# Shaping a minibinder for a Chitinophaga Aha1-like protein

Target sequence: MRKLFIEKAIIIDAHISDVWKVLTDPQLNKQWIQEWWPELETLEADWRPGGHVVWKLKDGQTGADGKVTIADPYTMLSFSFRINEPNTSKQEIITYKLEERDNHTYLLVTVGDYGDTPEHELCYPGAVESWDLSLPKIKALSEK

Starting binder sequence: MDKNYEGKDFKDLTEEEKKELKKEVRKYYEENGLEEAYEYLKEMEKKGKSPNVSPPTFYKLLRN

The target is an Activator of Hsp90 ATPase homologue 1/2-like C-terminal domain-containing protein from Chitinophaga. Its site offers nonpolar surface at Trp36, Trp37 and Ile83, and along a helix bearing Leu122, Cys123, Pro125 and Gly126. It also includes the acidic Glu39, Glu119 and Glu129, and a largely polar loop from Asn84 to Lys90.

The binder is a helical, 64-residue miniprotein. Each variant is made from, and compared with, the best design so far, called the template. All structures and binding effects described here come from computer prediction, not from laboratory measurement.

## 1. What do Y38K and P56Y do?

Prediction: Computed binding goes down sharply. In the template, binder Tyr38 on helix 2 lies against target Pro125 and Gly126 and hydrogen-bonds to Glu129, while binder Pro56 on helix 3 rests on target Trp36 and Trp37.

The variant has no reliable placement on the target, so its contacts are unknown. Lysine lacks tyrosine's flat ring, and a tyrosine may crowd the space that suits a compact proline. Either could be responsible.

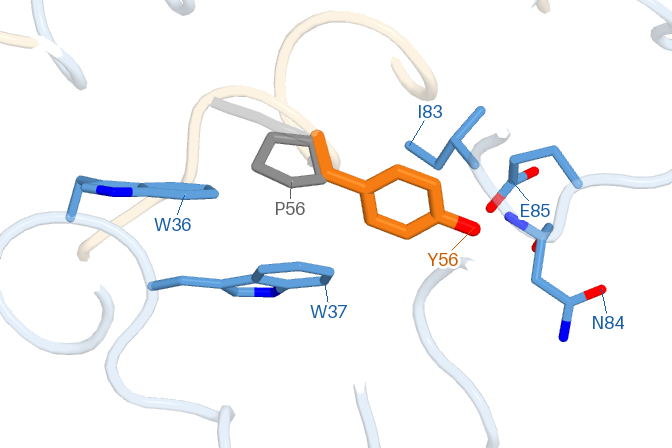
P56Y, overlaid on the template's pose near target Trp36, Trp37 and Ile83, with the old side chain gray, the new one orange and target residues blue. Each close-up shows one of several predicted models, with close polar atoms joined by dashes; only those that persist from model to model count as bonds in the text.

## 2. How do L34V, S54R and L62Q fare?

Prediction: The variant is far inferior by the score, and its bound position is uncertain. Binder Leu34 on helix 2 and Leu62 on helix 3 both touch target Leu122 in the template, and the binder's loop residue Ser54 grazes target Trp36, Trp37 and Glu39. A polar glutamine may cover Leu122 poorly, or arginine may be too bulky beside the tryptophans.

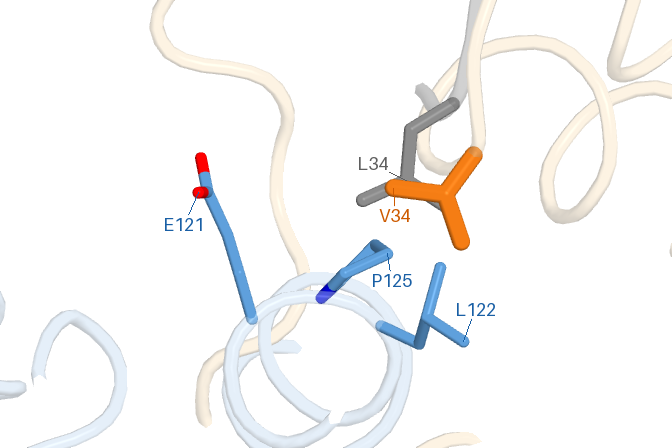
L34V on the template's pose, beside target Glu121, Leu122 and Pro125.

## 3. What follows from L34K, Y38F and K60I?

Prediction: Affinity is predicted to fall steeply, with no trustworthy complex to inspect. L34K puts a charge where the binder meets the target's nonpolar Leu122 and Pro125. Y38F removes the hydroxyl that bonds to target Glu129, and K60I takes a helix 3 lysine away from target Glu85. Each is a plausible cost.

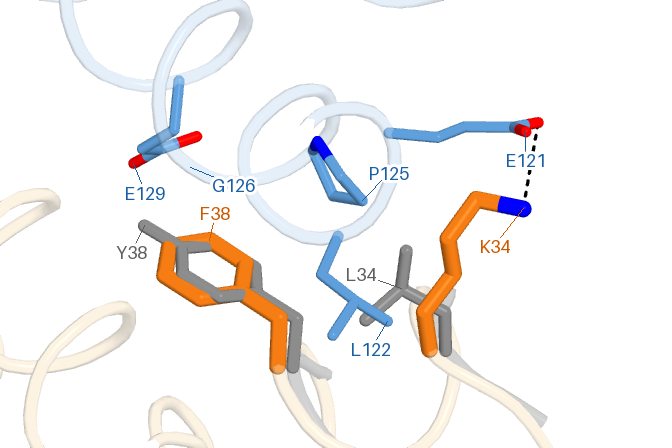
Y38F and L34K with target Leu122, Pro125, Gly126 and Glu129.

## 4. What about L34V, Y38A and Y59Q?

Prediction: This combination is predicted to diminish binding greatly. The template's Tyr59, on helix 3, contacts target Ile83, Lys90 and Cys123 and hydrogen-bonds to Glu119. Losing that ring along with binder Tyr38 probably strips much of the packing from two helices, though the variant cannot be placed well enough to check.

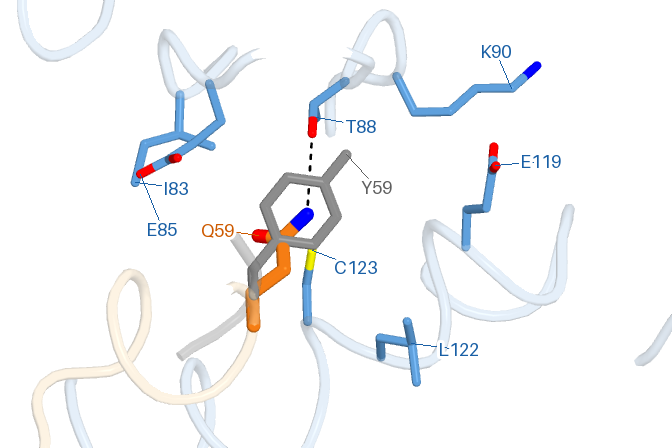
Y59Q among target Ile83, Lys90, Glu119 and Cys123.

## 5. How do Y38F and K60R affect binding?

Prediction: Computed binding goes far down, and no dependable pose emerges. Both substitutions are conservative, keeping a ring at binder position 38 and a positive charge at 60. The lost hydrogen bond to target Glu129 is a natural suspect, but arginine might also fit poorly against target Glu85.

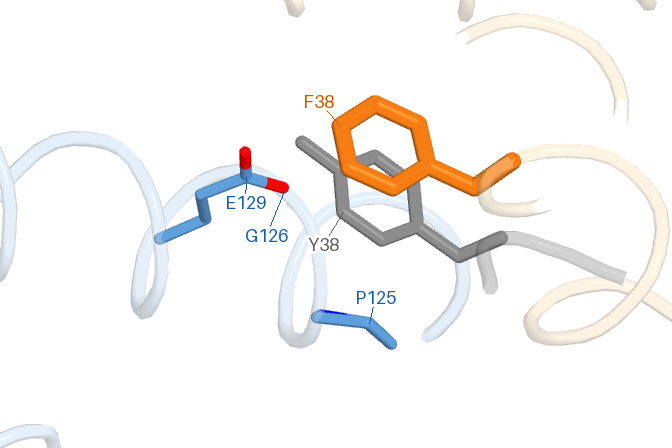
Y38F beside target Pro125, Gly126 and Glu129.

## 6. What happens with K18R, E35K and K42A?

Prediction: There is a large fall in predicted affinity, leaving the binder's position unresolved. In the template, Lys18 on helix 1 and Glu35 on helix 2 make no consistent target contact, whereas Lys42 forms a salt bridge with target Glu129. Losing that bridge is the simplest explanation, although indirect effects of the other two remain possible.

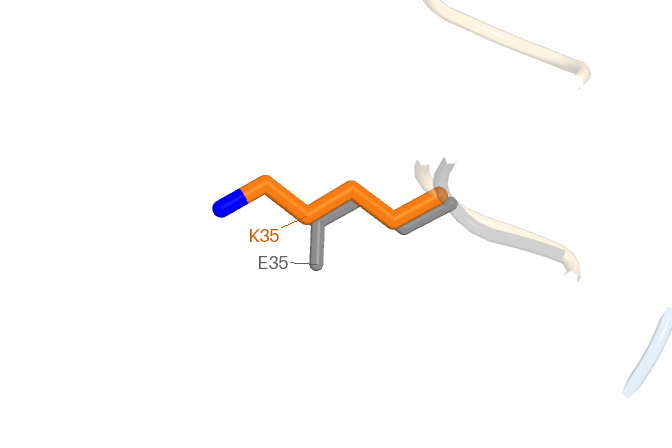
E35K on the template's pose, with no target residue near enough to draw.

## 7. Where do K42Y and K60H lead?

Prediction: By the score, the pair is greatly inferior, so the starting design remains the template. The two binder lysines meet target Glu129 and Glu85, respectively. Tyrosine is neutral and histidine mostly so, which probably weakens the attraction to these acids. The new contacts cannot be assigned with confidence.

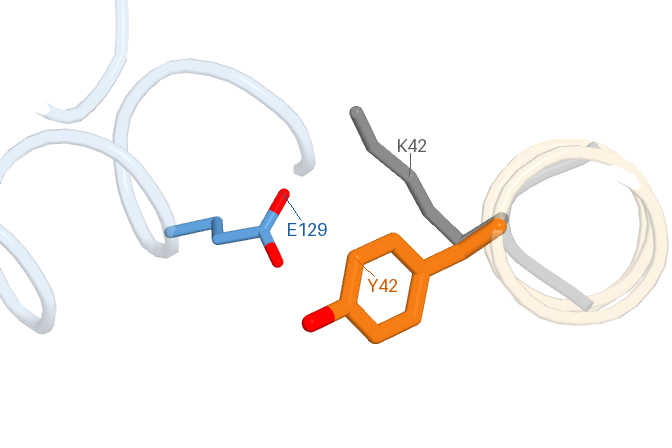
K42Y on the template's pose, next to target Glu129.

## 8. What do L34V, E39K and E45T do?

Prediction: Computed binding goes up, and this variant becomes the template. The binder's Val34 touches target Leu122 and Pro125 just as leucine did, while positions 39 and 45, also on helix 2, have no lasting target contact before or after.

The contacts therefore do not explain the gain. Removing two acids and adding a lysine may suit the acidic site at longer range. Valine is tolerated here, which suggests that its companions caused the losses in variants 2 and 4.

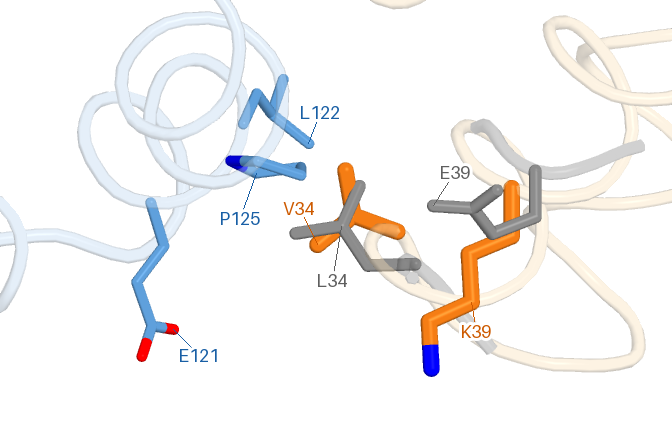
L34V and E39K, with target Glu121, Leu122 and Pro125.

## 9. How do K11R and Y38R fare?

Prediction: Modelled affinity falls a long way, with no convincing bound arrangement. The binder's loop residue Lys11 has no regular target partner in this template, so suspicion rests on Y38R. Arginine could in principle pair with target Glu129, but it may be a poor replacement for a ring lying over target Pro125 and Gly126.

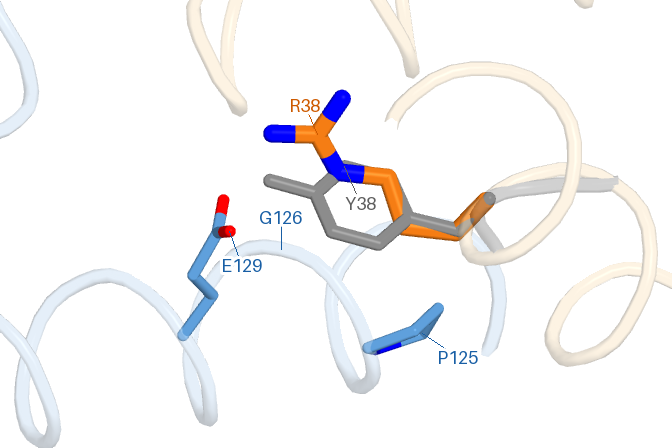
Y38R on the template's pose, facing target Pro125, Gly126 and Glu129.

## 10. What comes of M44Q and S54D?

Prediction: The pair is predicted to boost binding, and both substitutions are carried forward. Where binder Ser54 only brushes the target from Trp36 to Glu39, Asp54 settles against Trp37. Binder position 44, on helix 2, has no steady contact in either form.

Elsewhere, binder Lys11 now meets target Glu39, although binder Asp9 also approaches that acid, a potentially repulsive pairing. A small shift in how the loops sit may underlie the gain, but neither substitution is tested alone.

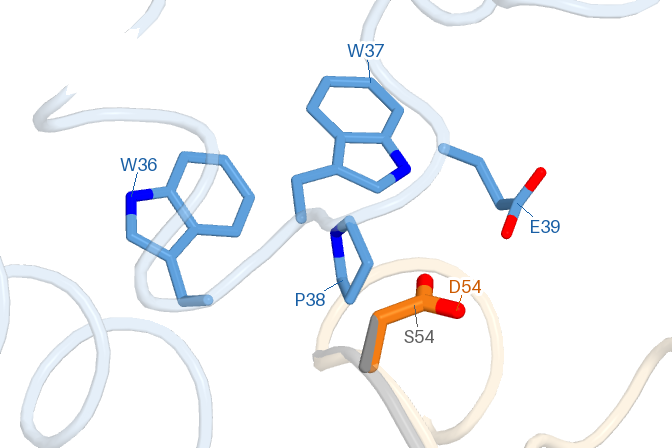
S54D beside target Trp36, Trp37, Pro38 and Glu39.

## 11. What happens with Y59F and R63I?

Prediction: This variant is superior by the score and takes over as the template. Binder Tyr59, which by now hydrogen-bonds to target Thr88 and Glu119, gives up those bonds. Phe59 keeps the ring, nestled among target Ile83, Thr88, Lys90, Glu119, Leu122 and Cys123.

One helical turn along, binder Arg63 loses salt bridges to target Glu85 and Glu119 and hydrogen bonds to the backbone of Pro86 and Asn87. Ile63 instead leans on target Glu85 and Thr88, and binder Asn64 gains a hydrogen bond to target Asn87. Exposed polar bonds compete with water, so compact packing may be worth more here.

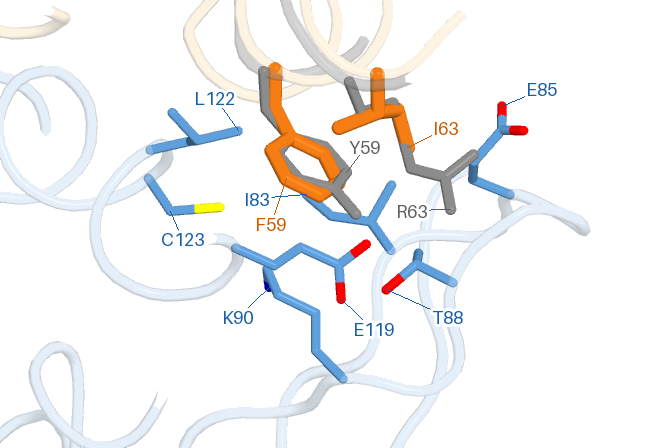
Y59F and R63I among target Ile83, Glu85, Thr88, Glu119 and Leu122.

## 12. How do I63R and N64P affect binding?

Prediction: Computed binding goes down heavily, and the pose becomes unreliable. I63R undoes the isoleucine's packing against target Glu85 and Thr88, while N64P removes the terminal asparagine that hydrogen-bonds to target Glu85 and Asn87. Earlier templates accommodate Arg63, so proline, which restricts the backbone and cannot donate a hydrogen bond, seems the likelier cause.

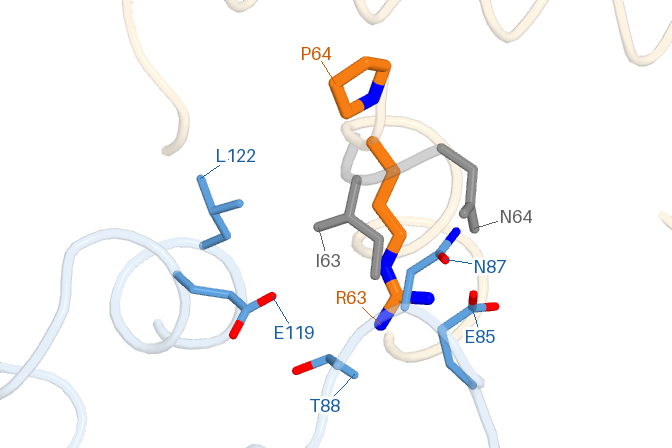
I63R and N64P on the template's pose, near target Glu85, Asn87 and Thr88.

## 13. What about F10Y and K49R?

Prediction: Computed affinity is essentially unchanged, and the template stays. Both positions lie in binder loops, and neither the old nor the new side chains hold a contact with the target. That fits the lack of an effect.

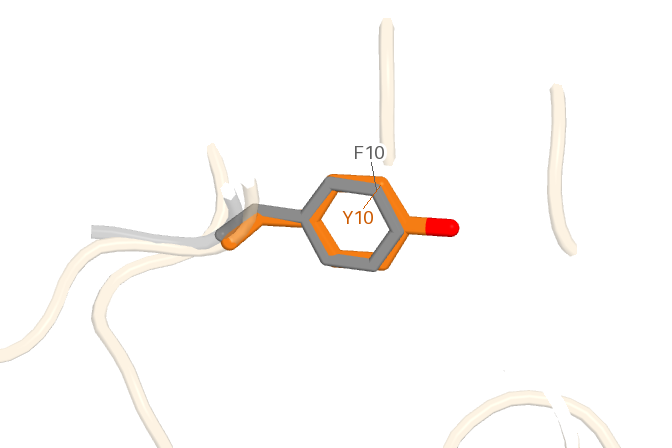
F10Y, with no target residue close enough to show.

## 14. What follows from Y38D, K60L and N64R?

Prediction: The trio is expected to diminish binding severely, and it yields no credible complex. Y38D replaces the ring with a short acid that may repel target Glu129. The other substitutions put the target's loop contacts at risk, since in this template binder Lys60 hydrogen-bonds to the backbone of target Asn84, and binder Asn64 to target Glu85 and Asn87.

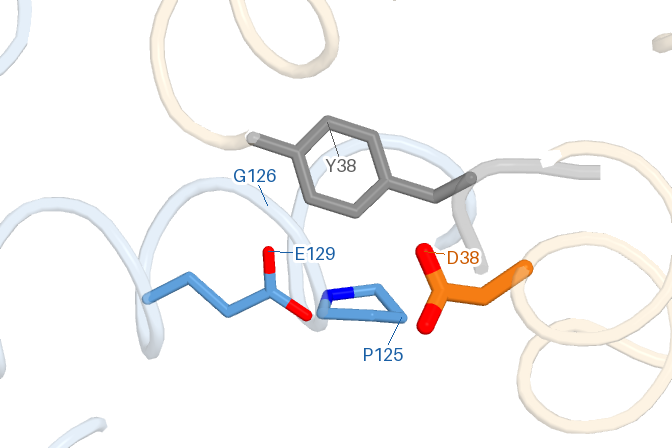
Y38D with target Pro125, Gly126 and Glu129.

## 15. Where do Y38V and F59V lead?

Prediction: The result is far inferior by the score, with its placement in doubt. Valine is nonpolar, but probably too short to cover target Pro125 and Gly126 as binder Tyr38 does, or to span target Ile83 and Leu122 as binder Phe59 does. Its branching near the backbone also tends to suit helices less well.

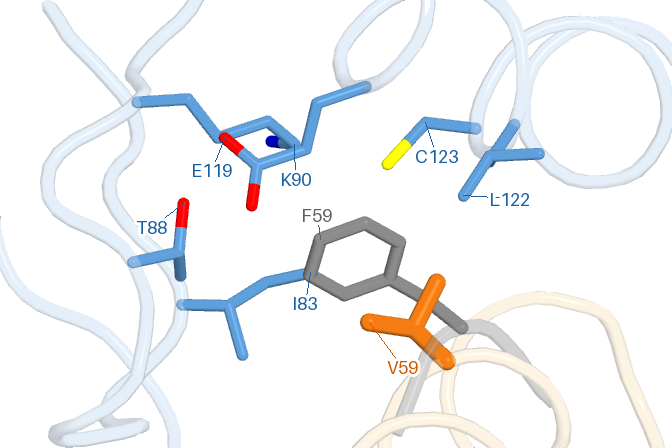
F59V on the template's pose, among target Ile83, Thr88, Leu122 and Cys123.

## 16. What do F10Y and T14S do?

Prediction: Computed binding holds about level, and neither substitution is kept. One adds a hydroxyl and the other removes a methyl group, both at binder loop positions that lack a persistent target contact before and after.

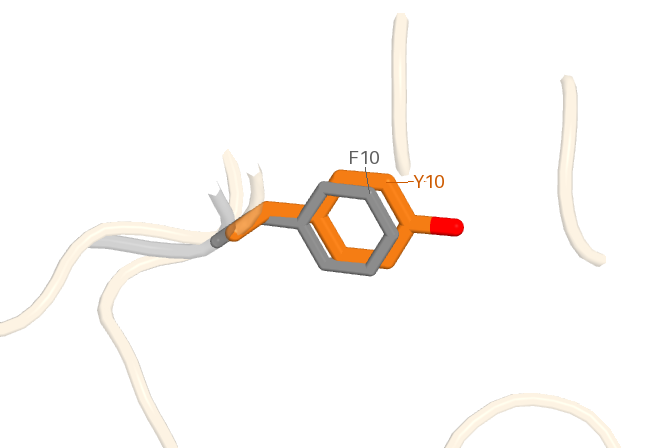
F10Y, with no target residue within drawing range.

## 17. How do Y29F, P55R and F59K fare?

Prediction: A steep fall in predicted affinity results, without a well-defined pose. In the template, binder Tyr29 on helix 1 touches target Leu122, and binder Pro55 fits against target Trp36 and Gly126. Phenylalanine could plausibly keep the first contact, but arginine may not fit at the second. F59K also trades a ring for a charge near target Ile83, Leu122 and the like-charged Lys90. These effects cannot be separated.

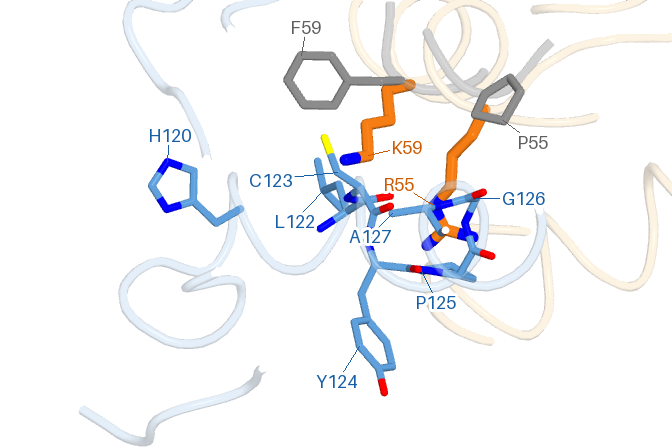
F59K and P55R on the template's pose, along target Leu122, Cys123, Pro125 and Gly126.

## The resulting design

The best design is variant 11, which carries L34V, E39K, M44Q, E45T, S54D, Y59F and R63I. It is far superior to the start by the score, and its interface is modelled with confidence.

Final binder sequence: MDKNYEGKDFKDLTEEEKKELKKEVRKYYEENGVEEAYKYLKEQTKKGKSPNVDPPTFFKLLIN

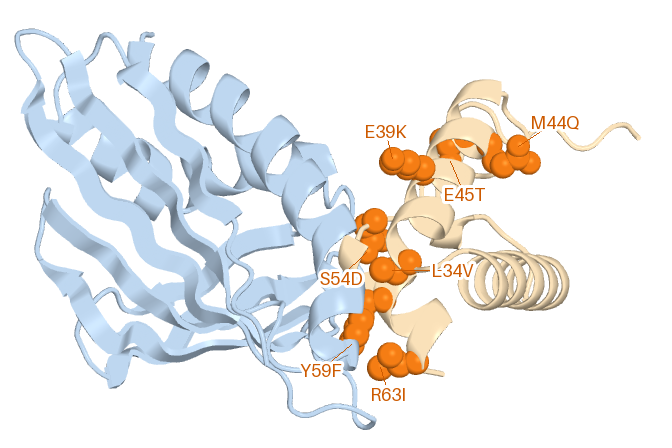
The whole final complex, with the target pale blue, the binder pale orange and side chains that differ from the start as orange spheres.

## What this target wants from a binder

The predictions favor two aromatic anchors on the binder: a tyrosine at 38, covering target Pro125 and Gly126 and bonding to Glu129, and a ring at 59, for which phenylalanine suffices, between target Ile83 and the Leu122 helix. Binder Lys42 adds a salt bridge to Glu129. Binder Tyr29, Val34 and Leu62 gather around target Leu122, while the binder's small Asp54, Pro55 and Pro56 meet the target's tryptophans. Against the target's polar loop, the favored combination is binder Lys60 and Asn64 for hydrogen bonds, with Ile63 for packing.

The predictions disfavor variants that replace binder Tyr38, even with phenylalanine, or that lose the ring at 59, the lysines at 42 and 60, or Asn64. The same goes for bulky residues at 55 and 56, a charge at 34 and a polar residue at 62. Because every variant combines substitutions, these preferences are inferences rather than isolated effects.